Designing an antibody Fv against a DUF1798 family protein

The starting design is an antibody Fv that sits against a largely helical surface of a DUF1798 family protein from Bacillaceae, mostly through its heavy chain. All structures and binding effects described here come from computer predictions, not from experiments.

Target: MFKMPEHLHDIINQIYKNLLEKSLKRYEAGNKVDRKDLDEFERVKEETAPIFELITEWEQEVTENMANLNVMPNQVENTKDNMELLLLHSYYIDVRRKRFMELYHSIDYIMNRILND

Starting design: VH: QVQLVQSGAEVKKPGASVKVSCKASGYTLTTYDIHWVRQAPGQGLEWMGTIYPRFGLENYAQKFQGRVSMTRDTSTSTVYMELSSLRYEDTAVYYCARTYRERIGRRGYRETNALDYWGQGTLVTVSS VL: QSVLTQPASVSGSPGQSITISCTGTSSDIGGLKSASWYQQHPGKAPKLMIYEVSKRPSGVSSRFSGSKSGNTASLTISGLQAEDEADYYCFSKARKAQYVFGGGTKLTVL

Computed backbone of the complex, before any changes:
Amino acid sequence: MFKMPEHLHDIINQIYKNLLEKSLKRYEAGNKVDRKDLDEFERVKEETAPIFELITEWEQEVTENMANLNVMPNQVENTKDNMELLLLHSYYIDVRRKRFMELYHSIDYIMNRILND
Amino acid sequence: QVQLVQSGAEVKKPGASVKVSCKASGYTLTTYDIHWVRQAPGQGLEWMGTIYPRFGLENYAQKFQGRVSMTRDTSTSTVYMELSSLRYEDTAVYYCARTYRERIGRRGYRETNALDYWGQGTLVTVSS
Amino acid sequence: QSVLTQPASVSGSPGQSITISCTGTSSDIGGLKSASWYQQHPGKAPKLMIYEVSKRPSGVSSRFSGSKSGNTASLTISGLQAEDEADYYCFSKARKAQYVFGGGTKLTVL
């Protein structure tokens, strides 16, 4: 029986807490960041930096363990892209809620596949 | 190996435009910010602007606002700087440079405001 | 005129120490917490020597050190060697995501 690396499980927990939950709350609050406001851009850049690093760590850990996980390479690439889009859309609020929730649910689906074998 | 490889030297007439490319290899383009810096003959370094490939955003030095455009193509790992309405004083070597990210713990990196990798430079000569 | 002021030139003899200053002349620069230093030999791209005032990237000699006091950052080169002869630039982030280089300092090793 494959035992998921403790580090990967921790990364997925942080993704739920710091990316999925927080991005949904931010999107629903509706406080759109103006792309032309340079002070706001600097805040967004600072706040998103550790989350982009978390996404990269997730991609690396999943890829290194792919033979033992129930995901395909294209699913990993697409999920990374969806996490990055979800994060940025949560600040700029530049897609409709239907599209935002499609990204959210796509990410959740893949994470559950990894967590449940 | 991290590399930034720029397009070759160009000769342009006053009033023309020039577009310089900077191809990144050895890392993922969107992970780092790219600055454009120029140096006229015998002169110091002059910051022109920054492109933020991850955000699809750019910020230009006030001096170049309205004449400079920076773009990215993530599929080719390349950024571009275009300078329009060229003047004789735009004769310079143009550099792209990548921000330095400091490793912190096992969790990742922290971005700094310093520039660790530079392209080889592109000489642009504005001449009649 | 640059908002980061450096002396136009400095000189020293082999084995000595020298210091190059970089002083902010505008409130937009603040305390130079992001100051970095670059060495440039003729015909070559600049090389990062010091970042965030006093930190050295991997591969830079410990003969290079940085410090700040108030709105002045300093680069100190100890045990001067002939290859240290180059132009040196300070660089700092300013307000509104602007960045600025100092005017540069030519170091001559006599």
């Amino acid at each position: 029986m494959f035992k998921m690396p403790e580090h990967l499980h921790d990364i997925i927990n942080q993704i739920y807490k710091n990316l999925l939950e927080k991005s949904l709350k931010r999107y629903e609050a509706g406080n759109k960041v103006d792309r032309k406001d340079l002070d706001e851009f600097e805040r967004v850049k600072e706040e998103t930096a550790p989350i982009f690093e978390l996404i990269t760590e997730w991609e690396q850990e999943v890829t290194e363990n792919m033979a033992n996980l129930n995901v395909m390479p294209n699913q990993v690439e697409n999920t990374k892209d969806n996490m990055e889009l979800l994060l940025l859309h949560s600040y700029y609020i530049d897609v409709r809620r239907k599209r935002f929730m499609e990204l959210y649910h796509s990410i959740d689906y893949i994470m559950n596949r990894i967590l449940n074998d | 190996q991290v590399q930034l490889v720029q397009s070759g030297a160009e000769v342009k007439k006053p009033g023309a435009s020039v577009k310089v490319s900077c191809k990144a290899s050895g890392y993922t383009l969107t992970t780092y910010d790219i600055h454009w810096v120029r140096q006229a003959p015998g002169q110091g370094l002059e910051w022109m602007g920054t492109i933020y490939p991850r955000f699809g955003l750019e910020n230009y030095a006030q001096k170049f606002q309205g004449r400079v455009s920076m773009t990215r193509d993530t599929s080719t790992s390349t950024v571009y700087m275009e300078l329009s309405s060229l003047r004789y004083e735009d004769t310079a070597v143009y550099y792209c440079a990548r921000t330095y990210r400091e490793r912190i713990g096992r969790r990742g990196y922290r971005e700094t405001n310093a520039l660790d990798y530079w392209g080889q430079g592109t000489l642009v000569t504005v001449s009649s | 005129q640059s908002v980061l002021t450096q002396p136009a030139s400095v000189s020293g003899s082999p084995g000595q120490s020298i210091t190059i200053s970089c002083t902010g002349t505008s409130s937009d620069i603040g305390g130079l917490k992001s100051a970095s230093w670059y060495q440039q030999h003729p015909g070559k791209a600049p090389k990062l020597m010091i970042y965030e005032v006093s930190k050295r990237p991997s591969g830079v000699s410990s003969r290079f050190s940085g410090s700040k006091s108030g709105n002045t950052a300093s680069l100190t080169i100890s045990g001067l060697q002939a290859e240290d002869e180059a132009d040196y630039y300070c660089f700092s982030k300013a307000r509104k995501a602007q960045y600025v280089f100092g005017g540069g300092t030519k170091l001559t090793v006599l």

HC and LC mark the binder's heavy and light chains, and numbering runs sequentially along each chain. Target K45 lies at the heart of the site, forming salt bridges with HC D33 and HC E111. In CDR-H2, HC Y52 and HC F55 rest against target F41 and K45, while HC R54 meets target F52 and pairs with E84. In CDR-H3, HC R101 pairs with target E53. LC K93 and LC A97 both engage target E42. Each round is compared with the baseline, the best design so far.

What happens with HC F55W + HC Y109A + LC K93T? HC F55 lies against target F41, K45 and L88 and makes a backbone hydrogen bond to R35, HC Y109 grazes target E53, and LC K93 pairs with target E42. The combination is predicted to weaken binding greatly. The tryptophan adds target F52 but loses the R35 bond, the alanine makes a backbone hydrogen bond to target E53, and the threonine finds no lasting partner. The lost hydrogen bond and salt bridge may outweigh the gains. The starting design remains the baseline.

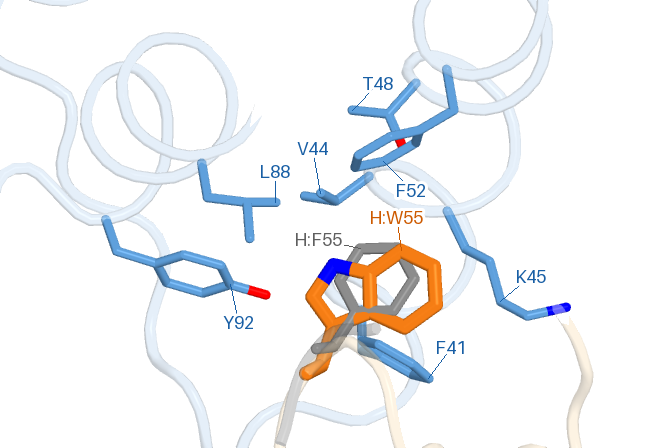
HC F55W, with the old side chain in gray, the new in orange, and target residues including F41, K45, F52 and L88 in blue. Here and below, any dashes link polar atoms that lie close in one sampled model; the text counts only contacts that most of the models share.

How about HC F55Y + HC E111D + LC K93P? This adds a hydroxyl to the ring beside target F41 and L88, shortens an acid paired with target K45, and replaces the lysine paired with target E42. Predicted binding weakens sharply, and the variant cannot be placed reliably on the target. Disrupted salt bridges or a hydroxyl in greasy surroundings could be responsible.

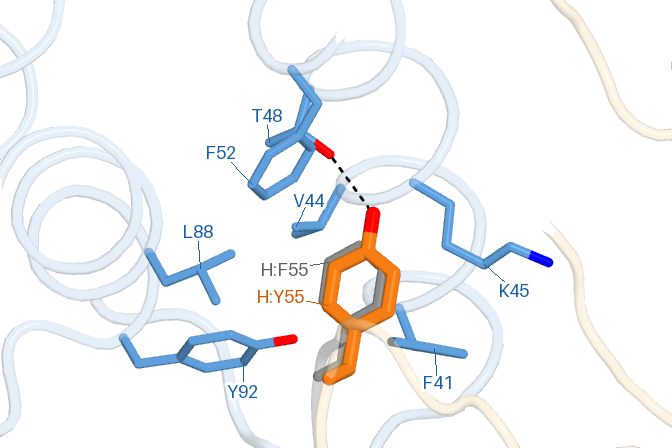
HC F55Y among target F41, K45, F52 and L88.

What would you expect from HC Y52R + HC R107K? HC Y52 rests on target F41 and K45, while HC R107 only brushes target E57. The pair is predicted to weaken binding severely, leaving no dependable bound arrangement. A plausible cause is the exchange of an aromatic ring for a positive charge beside target K45, although neither replacement is tried alone.

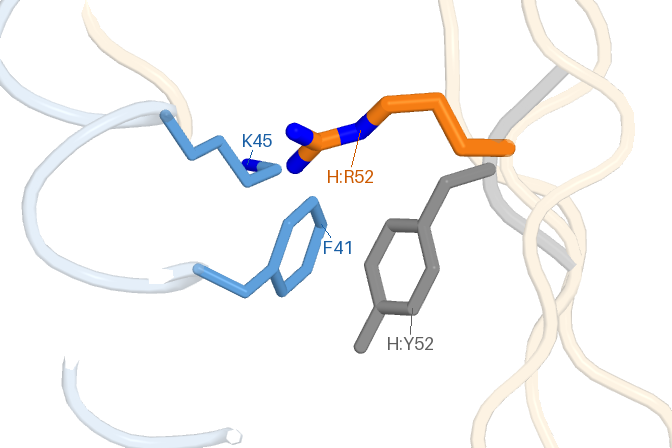
HC Y52R, laid onto the baseline's pose, beside target F41 and K45.

What does HC E111R do on its own? The original glutamate forms a salt bridge with target K45. The replacement is predicted to weaken binding greatly, and the binder's position becomes uncertain. Reversing the charge probably turns attraction to that lysine into repulsion.

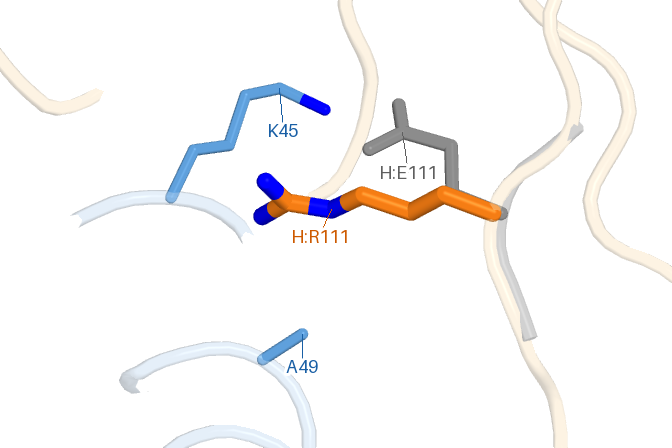
HC E111R, laid onto the baseline's pose, near target K45 and A49.

Still working from the starting design, what about HC G108R? The glycine, with no side chain, just skims target E53 and E57. This replacement is predicted to strengthen binding and enters the baseline. The arginine lies along target E57 and forms a salt bridge with it. A long, positive side chain seems to engage an acid that glycine leaves largely unused.

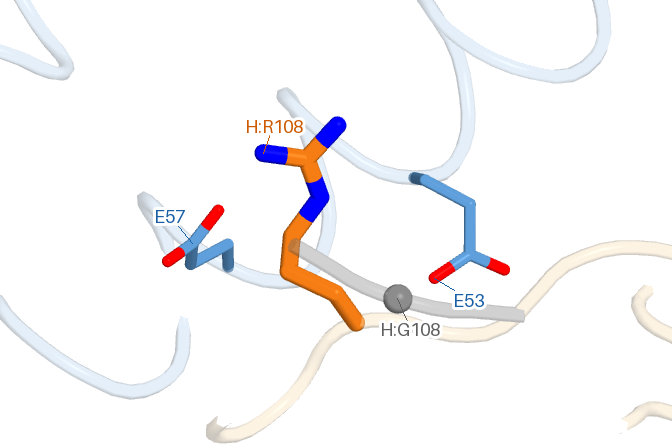
HC G108R with target E53 and E57.

How does HC E111K fare on this new baseline? Again the residue replaced is the glutamate paired with target K45. Modelled binding is much weaker, with no trustworthy placement, so the glutamate stays. Lysine and arginine differ in shape but share a charge, which supports the inference that a positive group is unwelcome opposite target K45.

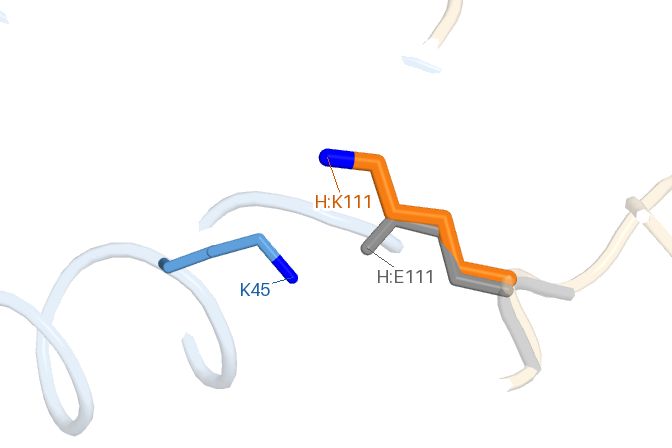
HC E111K beside target K45.

What follows from HC L57F? In the baseline, this CDR-H2 leucine touches target F41. Binding is predicted to stay about the same, and leucine is retained. The phenylalanine reaches target L38 as well as F41, but the wider hydrophobic contact brings no clear benefit by itself.

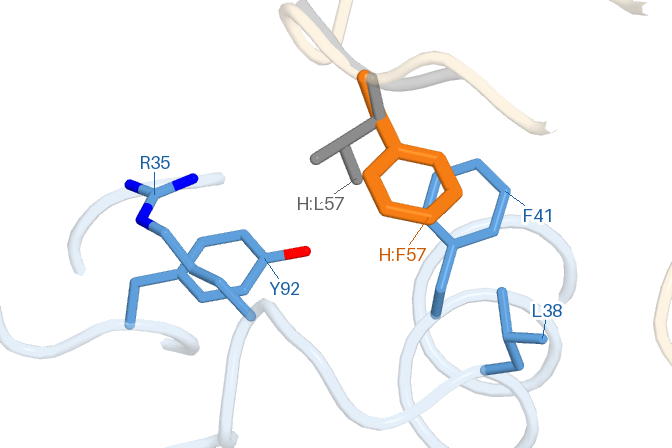
HC L57F with target R35, L38, F41 and Y92.

Where does HC R107Y + HC Y109S lead? HC R107 now lies against target Q60 and E64, hydrogen bonds to the Q60 backbone, and forms salt bridges with E61 and E64. HC Y109 has a backbone hydrogen bond to target E53. Predicted binding is essentially unchanged, and the baseline stands. The new tyrosine rests along target E57, Q60 and E61, and the serine keeps the backbone bond while adding a hydrogen bond to target E53. These gains may offset the loss of the arginine's salt bridges and of one between HC R106 and target E61.

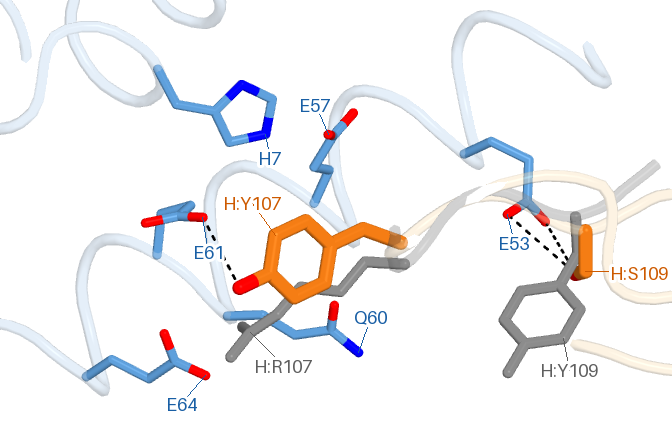
HC R107Y + HC Y109S with target E53, E57, Q60, E61 and E64.

Back in CDR-H2, what comes of HC Y52G + HC R54K? The tyrosine covers target F41 and K45, and the arginine touches target F52 and pairs with E84. This round is predicted to weaken binding drastically and yields no reliable complex. Glycine removes the ring and loosens the backbone, while lysine keeps the charge without arginine's flat, hydrogen-bonding tip. Either could contribute.

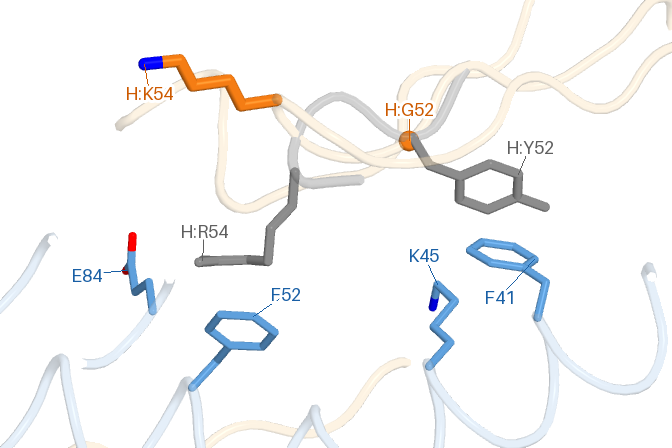
HC Y52G + HC R54K, laid onto the baseline's pose, with target F41, K45, F52 and E84.

What if HC L57N puts a polar amide where leucine touches target F41? Binding is predicted to change little, and the baseline is kept. Asparagine still contacts target F41. Taken with the phenylalanine result, this suggests that the position tolerates quite different side chains.

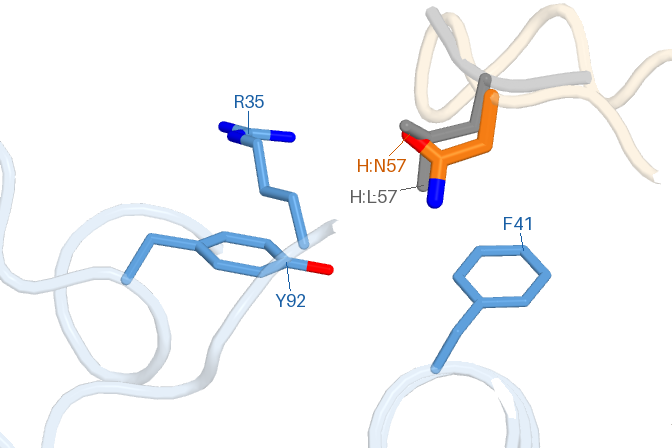
HC L57N with target R35, F41 and Y92.

How do you rate HC L57F + HC Y109S + LC K33E? The leucine touches target F41, the tyrosine has its backbone bond to target E53, and LC K33 has no persistent target contact. Together these are predicted to strengthen binding, and all are carried forward. HC F57 spans target L38 and F41, and HC S109 adds a hydrogen bond to target E53. Elsewhere, HC R107 settles against target E61, and LC A97 loses its backbone bond to target E42. HC L57F alone makes little difference, and LC E33 still has no steady partner on the target, so the contacts do not reveal which replacement or combination matters.

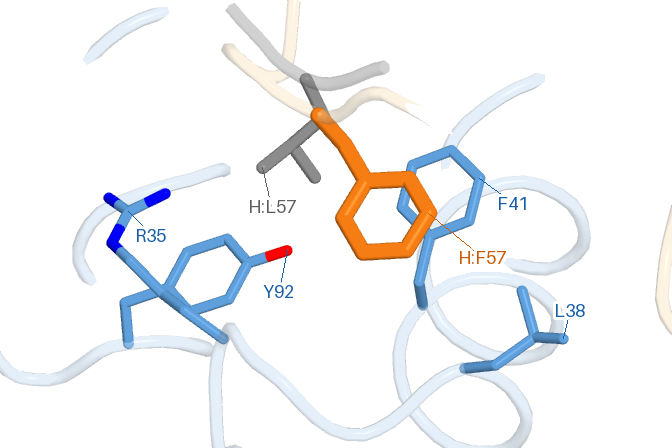
HC L57F near target R35, L38, F41 and Y92.

What is the effect of HC R103P + HC R107Y? HC R103 has no regular contact with the target, whereas HC R107 lies along target E57, Q60 and E61 and pairs with E61 and E64. The round is predicted to strengthen binding, and both replacements join the baseline. The tyrosine stretches across target E57, Q60, E61 and E64 and hydrogen bonds to E64, while HC S109 keeps only its backbone bond to target E53. The proline makes no steady contact but may stiffen CDR-H3 in a useful shape. Since HC R107Y also appears in an earlier, neutral pair, the gain cannot be assigned to the tyrosine alone.

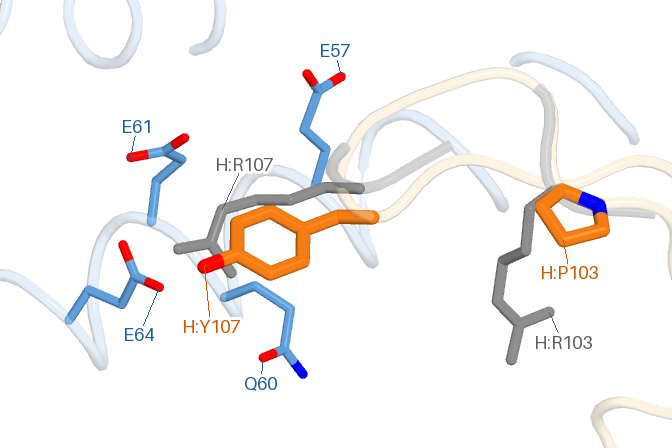
HC R103P + HC R107Y with target E57, Q60, E61 and E64.

What do you make of HC F57P + LC A97G? The phenylalanine contacts target L38 and F41, and the alanine now also leans on target L38. The pair is predicted to weaken binding greatly and is dropped. No bound geometry emerges with confidence. Both replacements remove material next to target L38, and proline may distort CDR-H2 in a way that leucine, phenylalanine and asparagine do not.

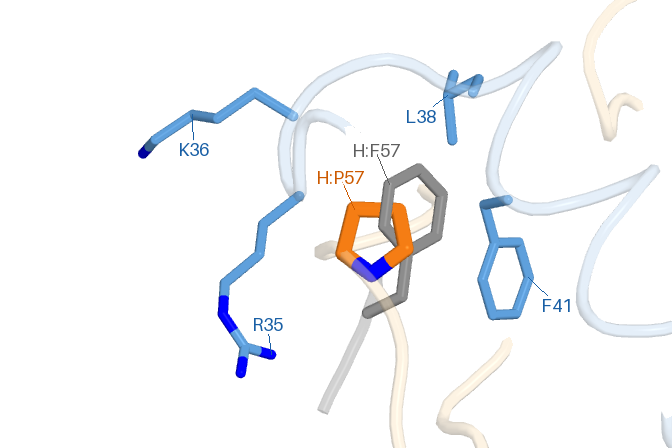
HC F57P with target R35, K36, L38 and F41.

And how does HC Y52W + LC K93Y turn out? HC Y52 sits on target F41 and K45, and LC K93 forms its salt bridge with target E42. Computed binding weakens steeply, with no dependable placement. Tryptophan may be too bulky here, and tyrosine cannot supply the lysine's charge, but their effects cannot be separated.

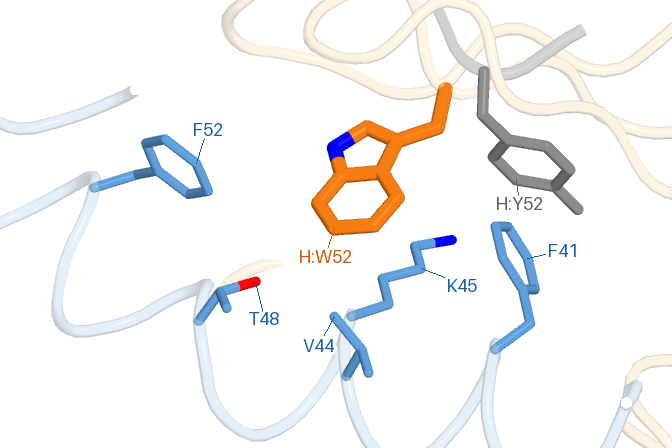
HC Y52W with target F41, V44, K45, T48 and F52.

The best design overall carries HC L57F + HC R103P + HC R107Y + HC G108R + HC Y109S + LC K33E. It is predicted to bind far more strongly than the start, and its interface is modelled with confidence.

Final design: VH: QVQLVQSGAEVKKPGASVKVSCKASGYTLTTYDIHWVRQAPGQGLEWMGTIYPRFGFENYAQKFQGRVSMTRDTSTSTVYMELSSLRYEDTAVYYCARTYREPIGRYRSRETNALDYWGQGTLVTVSS VL: QSVLTQPASVSGSPGQSITISCTGTSSDIGGLESASWYQQHPGKAPKLMIYEVSKRPSGVSSRFSGSKSGNTASLTISGLQAEDEADYYCFSKARKAQYVFGGGTKLTVL

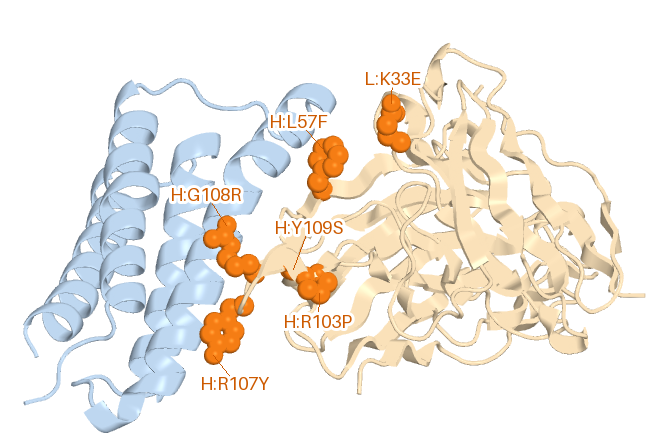
The final complex, with the target in pale blue, the binder in pale orange, and side chains that differ from the start as orange spheres.

So what does this target want? The predictions favor acids at HC 33 and HC 111 around target K45, with HC Y52 and HC F55 covering the hydrophobic patch around target F41. They favor positive partners for the target's glutamates: HC R54 for E84, HC R101 for E53, HC R106 for E64, LC K93 for E42 and HC R108 for E57, the last being the only gain traced to a single replacement. HC F57, HC Y107 and HC S109 suit the site in combination with other changes.

The clearest thing to avoid is a positive charge at HC 111. The predictions also discourage replacing HC Y52, HC R54, HC F55 or LC K93, and pairing proline at HC 57 with glycine at LC 97, though these cautions rest on rounds with several replacements at once.